# Mutating a minibinder against a DUF488 family protein

The target is a DUF488 family protein from Bacillaceae.

Target sequence: MQFLTIGVYGFTEVEFFEALVKNQVDLFIDIRQRRGVRGKKYSFVNSKYLQNKLKELGIQYIHKKELAPTNEIREAQKKADELNRVSKSQRMQLGTVFRDKYILTILDNFELEQLTEKLETQYENAVLFCVESTPKACHRGIIAEKLTQLGYSTRHIIK

Starting binder sequence: MSRELERVAEMLLRRLRRSTPKEFDRLLDELLDQLADFDEDADQEVDVKVSEAKELAALGGSDAAKARALMAAAERILERALRAQRRRRHHQ

Co-folded model of the target and the binder:
Amino acid sequence: MQFLTIGVYGFTEVEFFEALVKNQVDLFIDIRQRRGVRGKKYSFVNSKYLQNKLKELGIQYIHKKELAPTNEIREAQKKADELNRVSKSQRMQLGTVFRDKYILTILDNFELEQLTEKLETQYENAVLFCVESTPKACHRGIIAEKLTQLGYSTRHIIK
Amino acid sequence: MSRELERVAEMLLRRLRRSTPKEFDRLLDELLDQLADFDEDADQEVDVKVSEAKELAALGGSDAAKARALMAAAERILERALRAQRRRRHHQ
């Protein structure tokens, strides 16, 4: 079983779903707290539309809200962004405070091996999704690092 | 939701009522980031109405009145969902 990551910023709707099909994704793991984005440009990843589109493509969908950062963790990164004068969409990398808090309070407390053992009997290619343009700017990158440490193949889908 | 979070939410809601459609998105995101469990359907419905209101407000004239009506509808949806969320947290 292989784990992939994907963001949405920088993709058109066509490019996003073609990237999933091209990589033979059969499981889509949504790791967002809020499953929607403002405005029409990326509305194709709003929860209802996204789930309907994935169903049409034969891709199974699960939401793992337990893997989303808390508001406290997100606030720590918002303060770092303000000091660096970057927006969420312009951020290239998460700060160390975010990473440390995320690992200690979310990832270390999540039964990731139990999940992956269940999934590997059913799926070949699972993708971890959050919106940020790069995996380093998103908790999906931290999860992928952990999956690699557990012995899984991991790869990032980049536009 | 704690009493402090309730006060912050009410403060942000009052600011939302006075905001332009453009400002509304920023203030709404600030509010909803503090309210981690907010109703996703209401969130998306509000976003659709505000997005349409922004387009109509840019056109002016009779479309400006339609934009104001959409903003009022978005505010009602948001208030209803916030009230329902308060009830859910109170019972958990």
């Amino acid at each position: 079983m292989q784990f992939l990551t994907i963001g949405v910023y920088g993709f058109t709707e066509v490019e996003f779903f073609e990237a999933l099909v091209k990589n033979q994704v059969d499981l889509f793991i949504d790791i967002r707290q809020r499953r929607g984005v403002r405005g029409k440009k990326y509305s194709f990843v709003n929860s209802k539309y996204l789930q309907n589109k994935l169903k049409e493509l034969g891709i199974q969908y699960i939401h793992k809200k337990e893997l989303a950062p808390t508001n406290e963790i997100r606030e720590a990164q918002k303060k770092a962004d303000e000091l660096n004068r970057v927006s969420k969409s312009q951020r290239m990398q998460l700060g160390t405070v975010f990473r440390d808090k995320y690992i200690l309070t979310i990832l270390d407390n999540f039964e990731l091996e139990q999940l992956t053992e269940k999934l590997e009997t059913q799926y070949e290619n699972a993708v971890l999704f959050c919106v940020e343009s790069t995996p380093k700017a998103c908790h999906r990158g931290i999860i992928a690092e952990k999956l690699t440490q557990l012995g899984y193949s991991t790869r990032h889908i980049i536009k | 939701m704690s009493r402090e979070l309730e006060r912050v939410a009410e403060m942000l809601l009052r600011r939302l009522r006075r905001s332009t459609p453009k400002e509304f998105d920023r203030l709404l995101d600030e509010l909803l980031d503090q309210l981690a469990d907010f109703d996703e359907d209401a969130d998306q419905e509000v976003d659709v109405k505000v997005s349409e209101a922004k387009e109509l407000a840019a056109l002016g004239g009779s479309d400006a009145a339609k934009a104001r009506a959409l903003m009022a509808a978005a505010e009602r949806i948001l208030e209803r969902a916030l009230r329902a969320q308060r009830r859910r947290r109170h019972h958990q």

All structures and binding outcomes here are computed, not measured.

## Gln34→Asp + Glu40→Asp + Asp43→Gln

In the starting binder, the first working design, Gln34 grazes target Asn71. Binder Glu40 holds target Arg35 through packing, a salt bridge and a backbone hydrogen bond, while Asp43 pairs with target Arg34 and Arg38.

The triple mutant is predicted to bind less avidly than the working design. It cannot be placed reliably on the target. Shortening one acid and neutralizing another may weaken the arginine pairings, though no mutation is tested alone.

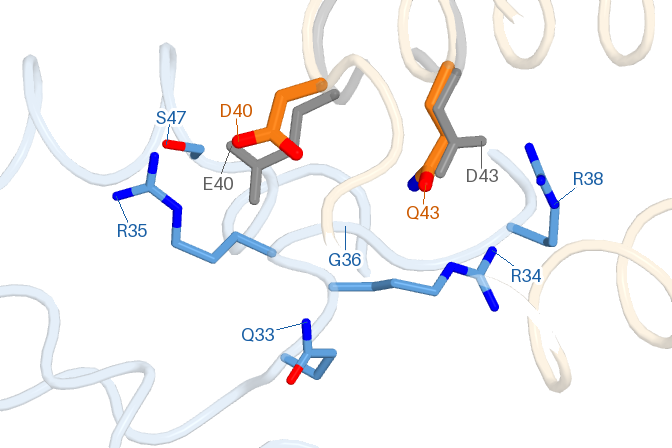
Glu40→Asp and Asp43→Gln overlaid on the earlier pose, with old side chains gray, new ones orange, and target residues, including Arg34, Arg35 and Arg38, blue. The close-ups each come from a single predicted structure, whose polar contacts are dashed; the text follows the consensus of the predictions, so the two can differ.

## Asp33→Asn + Asp47→Trp

Binder Asp33 forms a salt bridge with target Arg34 and a backbone hydrogen bond with target Arg74. Binder Asp47 lies against target Arg38, pairs with its charge and hydrogen-bonds to the backbone of neighboring Gly39.

Predicted binding deteriorates sharply, and no dependable pose emerges. The loss of two acids facing arginines is a plausible cause, perhaps compounded by tryptophan's bulk.

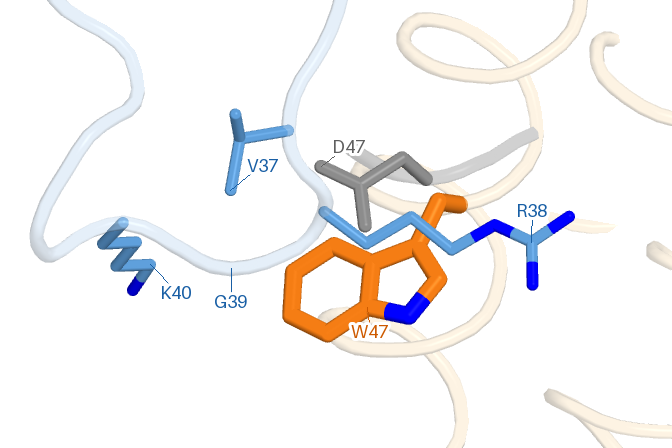
Asp47→Trp beside target Val37, Arg38, Gly39 and Lys40.

## Asp47→Glu

This mutation adds one methylene to the binder acid that meets target Arg38 and Gly39.

Computed affinity goes down, and the bound arrangement becomes uncertain. Because the charge is preserved, geometry probably matters: aspartate may have just the reach to engage both the arginine and the adjacent backbone.

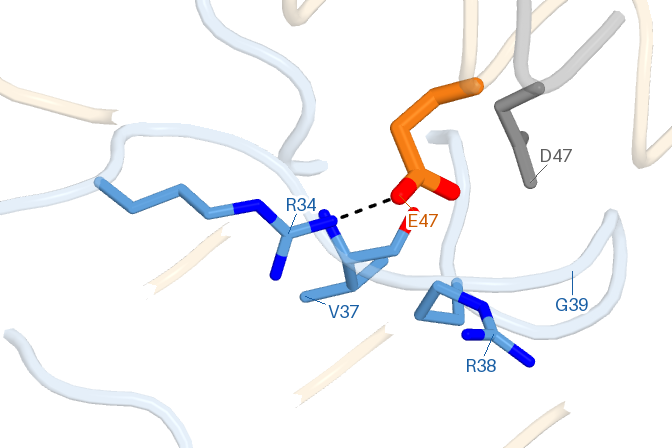
Asp47→Glu near target Arg34, Arg38 and Gly39.

## Gln34→Ser + Asp43→Trp + Asp47→His

Binder Gln34 lightly touches target Asn71, Asp43 bridges target Arg34 and Arg38, and Asp47 engages target Arg38 and Gly39.

Modelled recognition is poorer than in the working design. Without a trustworthy pose the cause is conjecture, but exchanging two carboxylates for rings would reduce attraction to this basic loop.

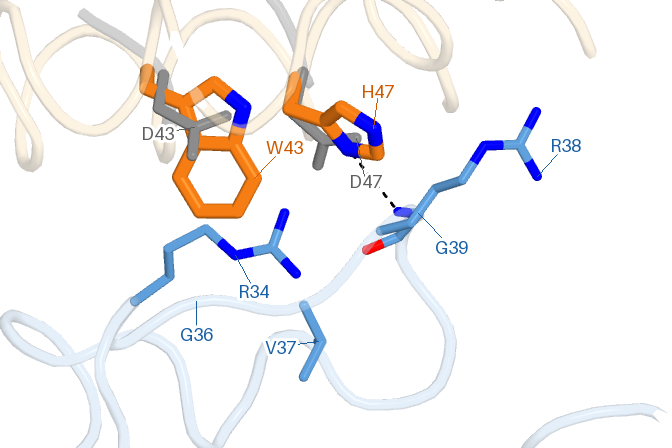
Asp43→Trp and Asp47→His near target Arg34, Arg38 and Gly39.

## Leu32→Glu

Leu32, on the binder's second helix, rests against target Arg34.

The variant ranks higher for predicted binding and becomes the working design. Glu32 makes no persistent contact with the target, so direct contacts do not explain the gain. A polar side chain may simply suit these charged surroundings better than leucine.

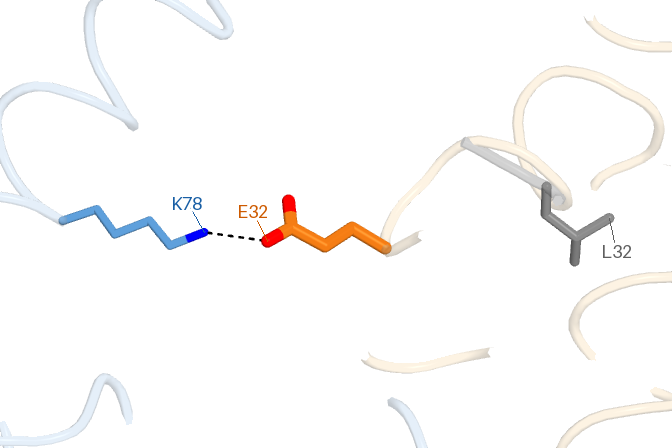
Leu32→Glu with target Lys78, the old binder overlaid on the new pose.

## Glu32→Lys + Asp43→Tyr

In the new working design, neither Glu32 nor Asp43, on the third helix, has a steady partner on the target.

The double mutant is expected to bind more avidly, and both mutations are carried forward. Binder Lys32 and Asp29 now pack against target Arg38, which Tyr43 just brushes. Closer packing around that arginine may offset the less complementary charge, though the two contributions cannot be separated here.

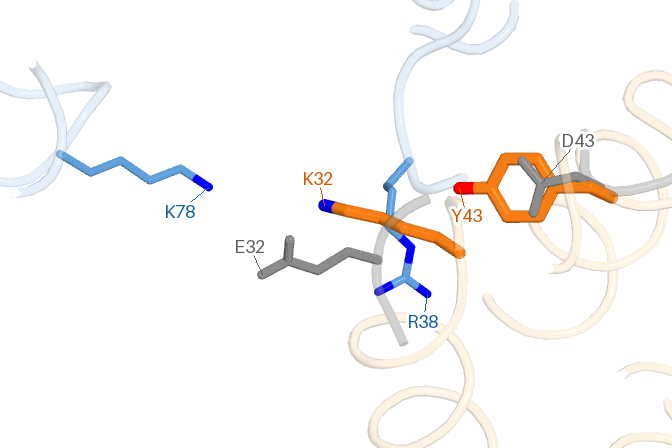
Glu32→Lys and Asp43→Tyr with target Arg38 and Lys78.

## Asp25→Glu + Gln44→Met + Asp47→Asn

Binder Asp25 and Asp47 both form salt bridges with target Arg38, along with backbone hydrogen bonds. Binder Gln44 hydrogen-bonds to the backbone of target Arg35 and leans on target Asn46.

Predicted binding falls far below that of the working design, leaving no well-defined complex. Methionine cannot reproduce glutamine's hydrogen bond and asparagine has no charge, so several polar links probably weaken together.

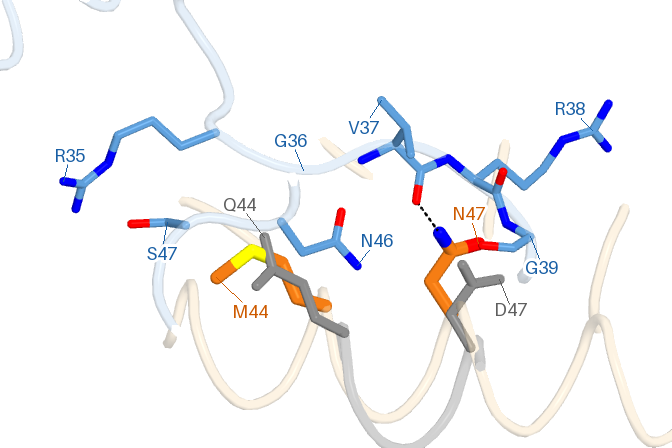
Gln44→Met and Asp47→Asn near target Arg35, Arg38, Gly39 and Asn46.

## Gln44→Lys

Here only binder Gln44 changes, at its contact with target Asn46 and the Arg35 backbone.

Computed affinity drops steeply, and the binder finds no reliable placement. A positive charge is probably unwelcome so close to target Arg35 and Lys48, and the amide's hydrogen bond may be lost as well.

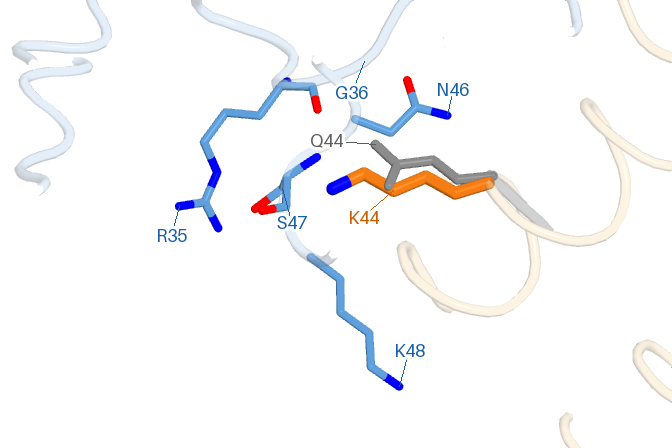
Gln44→Lys overlaid on the earlier pose, near target Arg35, Asn46 and Lys48.

## Leu28→Tyr + Asp29→Phe + Tyr43→Arg

All three binder positions face target Arg38. Leu28 and Tyr43 skim it, while Asp29 packs against it and forms a salt bridge.

Predicted recognition is much poorer, with no credible pose. Removing an acid, adding a base and introducing two rings may make the arginine's surroundings both repulsive and crowded.

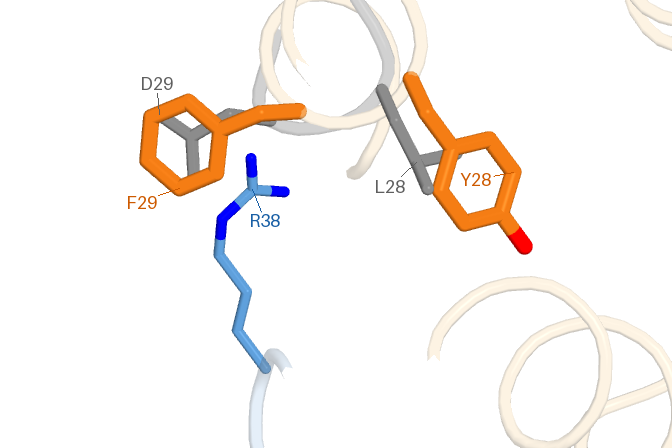
Leu28→Tyr and Asp29→Phe beside target Arg38.

## Lys32→Glu + Gln44→Asp + Ser51→Asp

Binder Lys32 lies against target Arg38, and Gln44 meets target Arg35 and Asn46. Binder Ser51 touches target Gly39 and hydrogen-bonds to the backbone of target Lys40.

This variant outranks the working design for predicted binding and replaces it. Glu32 and Asp44 both form salt bridges with target Arg34 while retaining their predecessors' packing, and Asp51 keeps serine's contacts. Target Arg34 also gains binder Ala36 and Glu40 as partners, giving up Asp33 and Asp37. Added negative charge and this regrouping probably underlie the gain, which belongs to the three mutations jointly.

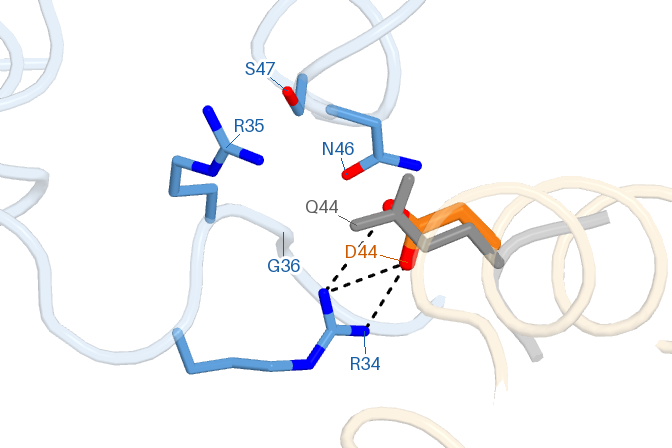
Gln44→Asp near target Arg34, Arg35 and Asn46.

## Tyr43→Asp

Binder Tyr43 now packs against target Arg34 and hydrogen-bonds to target Arg38. The mutation restores the starting residue.

The mutant is predicted to bind far less avidly, and its pose is unresolved. With acids already surrounding both arginines, a ring that supports one and offers a hydroxyl to the other appears more useful than another carboxylate.

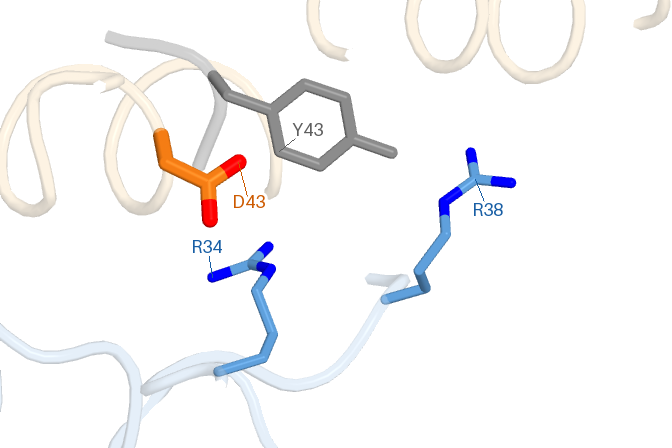
Tyr43→Asp overlaid on the earlier pose, with target Arg34 and Arg38.

## Leu28→Met + Asp29→Ser + Glu40→Asp

Binder Leu28 grazes target Arg38, and Asp29 pairs with it. Binder Glu40 bridges target Arg34 and Arg35, also packing against the latter and bonding to its backbone.

Modelled binding deteriorates greatly, and the binder shifts. Met28 and Ser29 make no lasting contacts, while Asp40 pairs with target Arg34 and Lys65, leaving target Arg35 to binder Asp41. The shorter acid may be unable to span glutamate's contacts, although the lost Asp29 bridge could matter too.

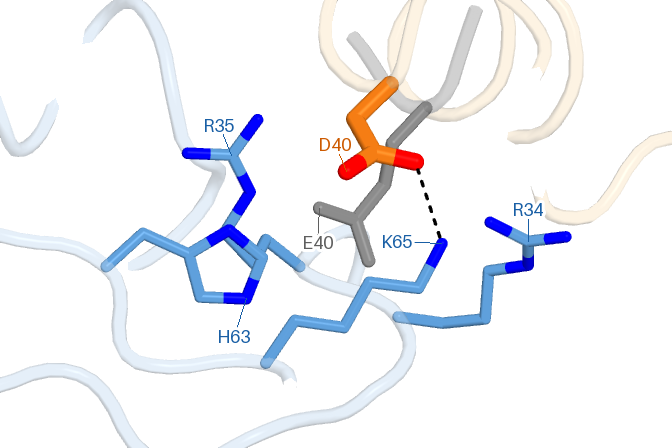
Glu40→Asp with target Arg34, Arg35, His63 and Lys65, the old binder overlaid on the new pose.

## Asp44→Met + Glu45→Leu

Binder Asp44 pairs with target Arg34 and touches target Asn46, while Glu45 pairs with target Lys48.

Expected affinity goes down markedly. Met44 packs against target Gly36 and Asn46, but Leu45 has no steady partner. Binder Glu40 loses its bridge to target Arg34 as Asp33 regains one, and Tyr43 loses its packing and hydrogen bond. Nonpolar contact apparently cannot replace the charged network.

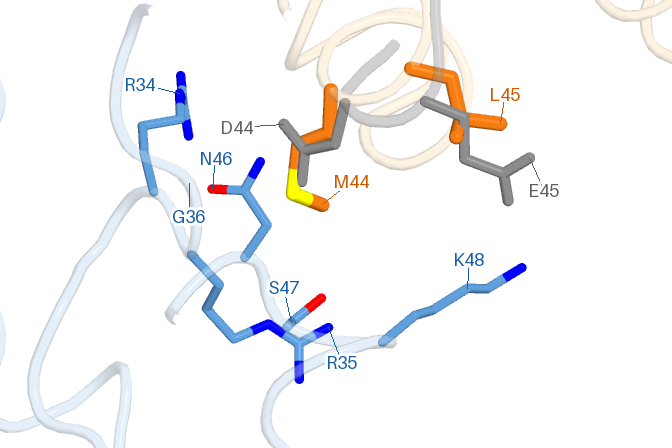
Asp44→Met and Glu45→Leu near target Arg34, Gly36, Asn46 and Lys48.

## Asp29→Gln + Glu45→Asn + Glu52→Arg

These binder acids form salt bridges with target Arg38, Lys48 and Lys40, respectively.

Predicted recognition is far poorer than in the working design, and no convincing complex forms. None of the replacements can keep its salt bridge, and Arg52 may repel target Lys40, but their separate costs are unknown.

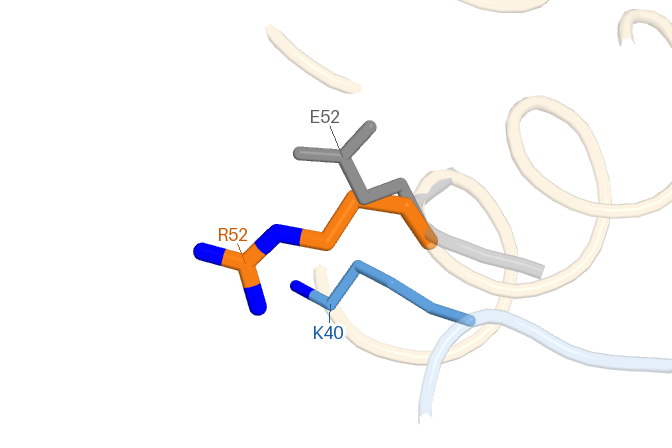
Glu52→Arg overlaid on the earlier pose, beside target Lys40.

## Asp44→Ile + Asp63→Glu

Binder Asp44 engages target Arg34 and Asn46, whereas Asp63, on the fourth helix, has no regular contact.

The variant ranks far lower for computed binding and lacks a reliable pose. Position 44 is the likelier cause, since a branched hydrocarbon displaces an interface acid, though the pair is not separated.

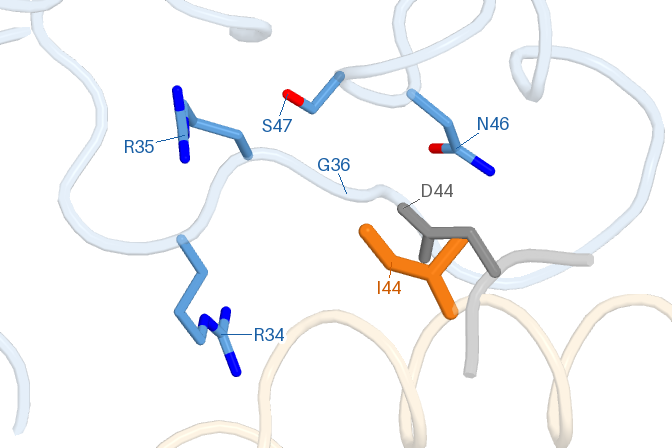
Asp44→Ile near target Arg34, Arg35 and Asn46.

## Asp25→Arg

Asp25, on the binder's second helix, forms a salt bridge with target Arg38.

The mutant is expected to bind less avidly than the working design. Arg25 packs against target Arg38, bringing like charges together, and that arginine loses its packing with binder Glu32, its hydrogen bond with Tyr43 and its salt bridge with Asp47. One charge reversal thus seems to unsettle a whole cluster.

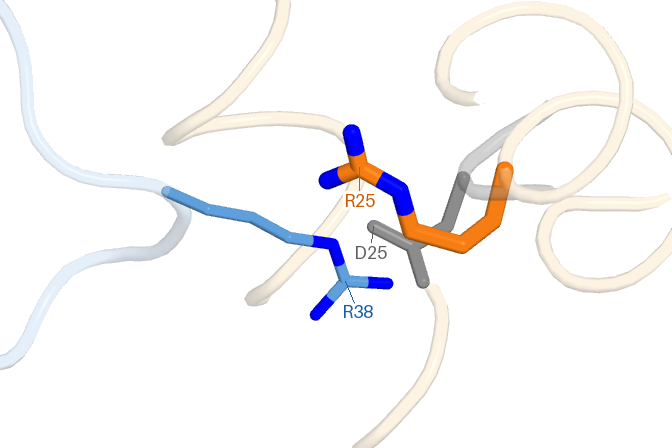
Asp25→Arg beside target Arg38.

## Glu32→Leu + Glu45→Tyr

Binder Glu32 pairs with target Arg34 and lies against target Arg38, while Glu45 pairs with target Lys48.

Predicted binding deteriorates severely, and the binder's position is uncertain. The likely cost is the removal of acids facing separate parts of the basic surface.

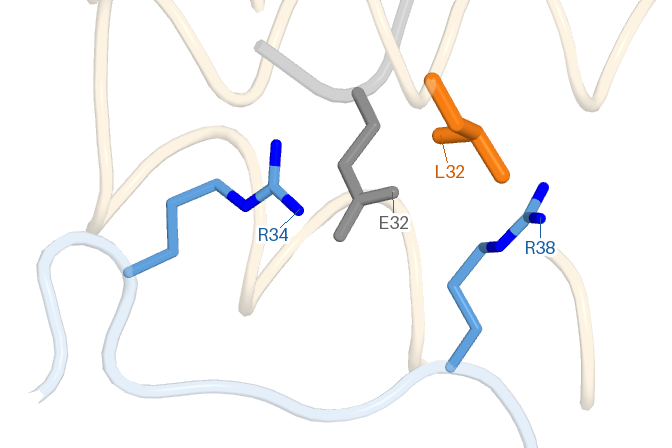
Glu32→Leu with target Arg34 and Arg38.

## The resulting design and what the target favors

The best design carries Leu32→Glu + Asp43→Tyr + Gln44→Asp + Ser51→Asp. It is predicted to bind far better than the starting binder, with a confidently modelled interface.

Final binder sequence: MSRELERVAEMLLRRLRRSTPKEFDRLLDELEDQLADFDEDAYDEVDVKVDEAKELAALGGSDAAKARALMAAAERILERALRAQRRRRHHQ

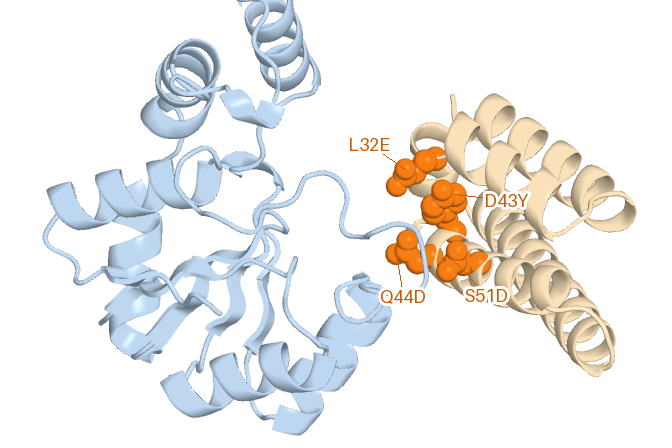
The final complex, with the target pale blue, the binder pale orange and side chains that differ from the start as orange spheres.

The predictions favor an acidic face on the binder's second and third helices, set against the target's basic loop from Arg34 to Lys40 and its helical Lys48. Binder Asp25, Asp29 and Asp47 surround target Arg38. Binder Glu32, Glu40 and Asp44 converge on target Arg34, with Glu40 also holding target Arg35. Binder Glu45 and Glu52 pair with target Lys48 and Lys40, while Ala36 and Asp51 add close contacts along the loop.

Shape matters alongside charge. The predictions prefer aspartate to glutamate at binder position 47 and, once the neighboring acids are in place, tyrosine to aspartate at 43. Glutamate appears preferable at 40, although it is shortened only in combination with other mutations. The changes to avoid are a positive charge at 25 or 44 and, judging from combined mutations, hydrophobic replacements for the acids at 29, 32, 44, 45 and 47.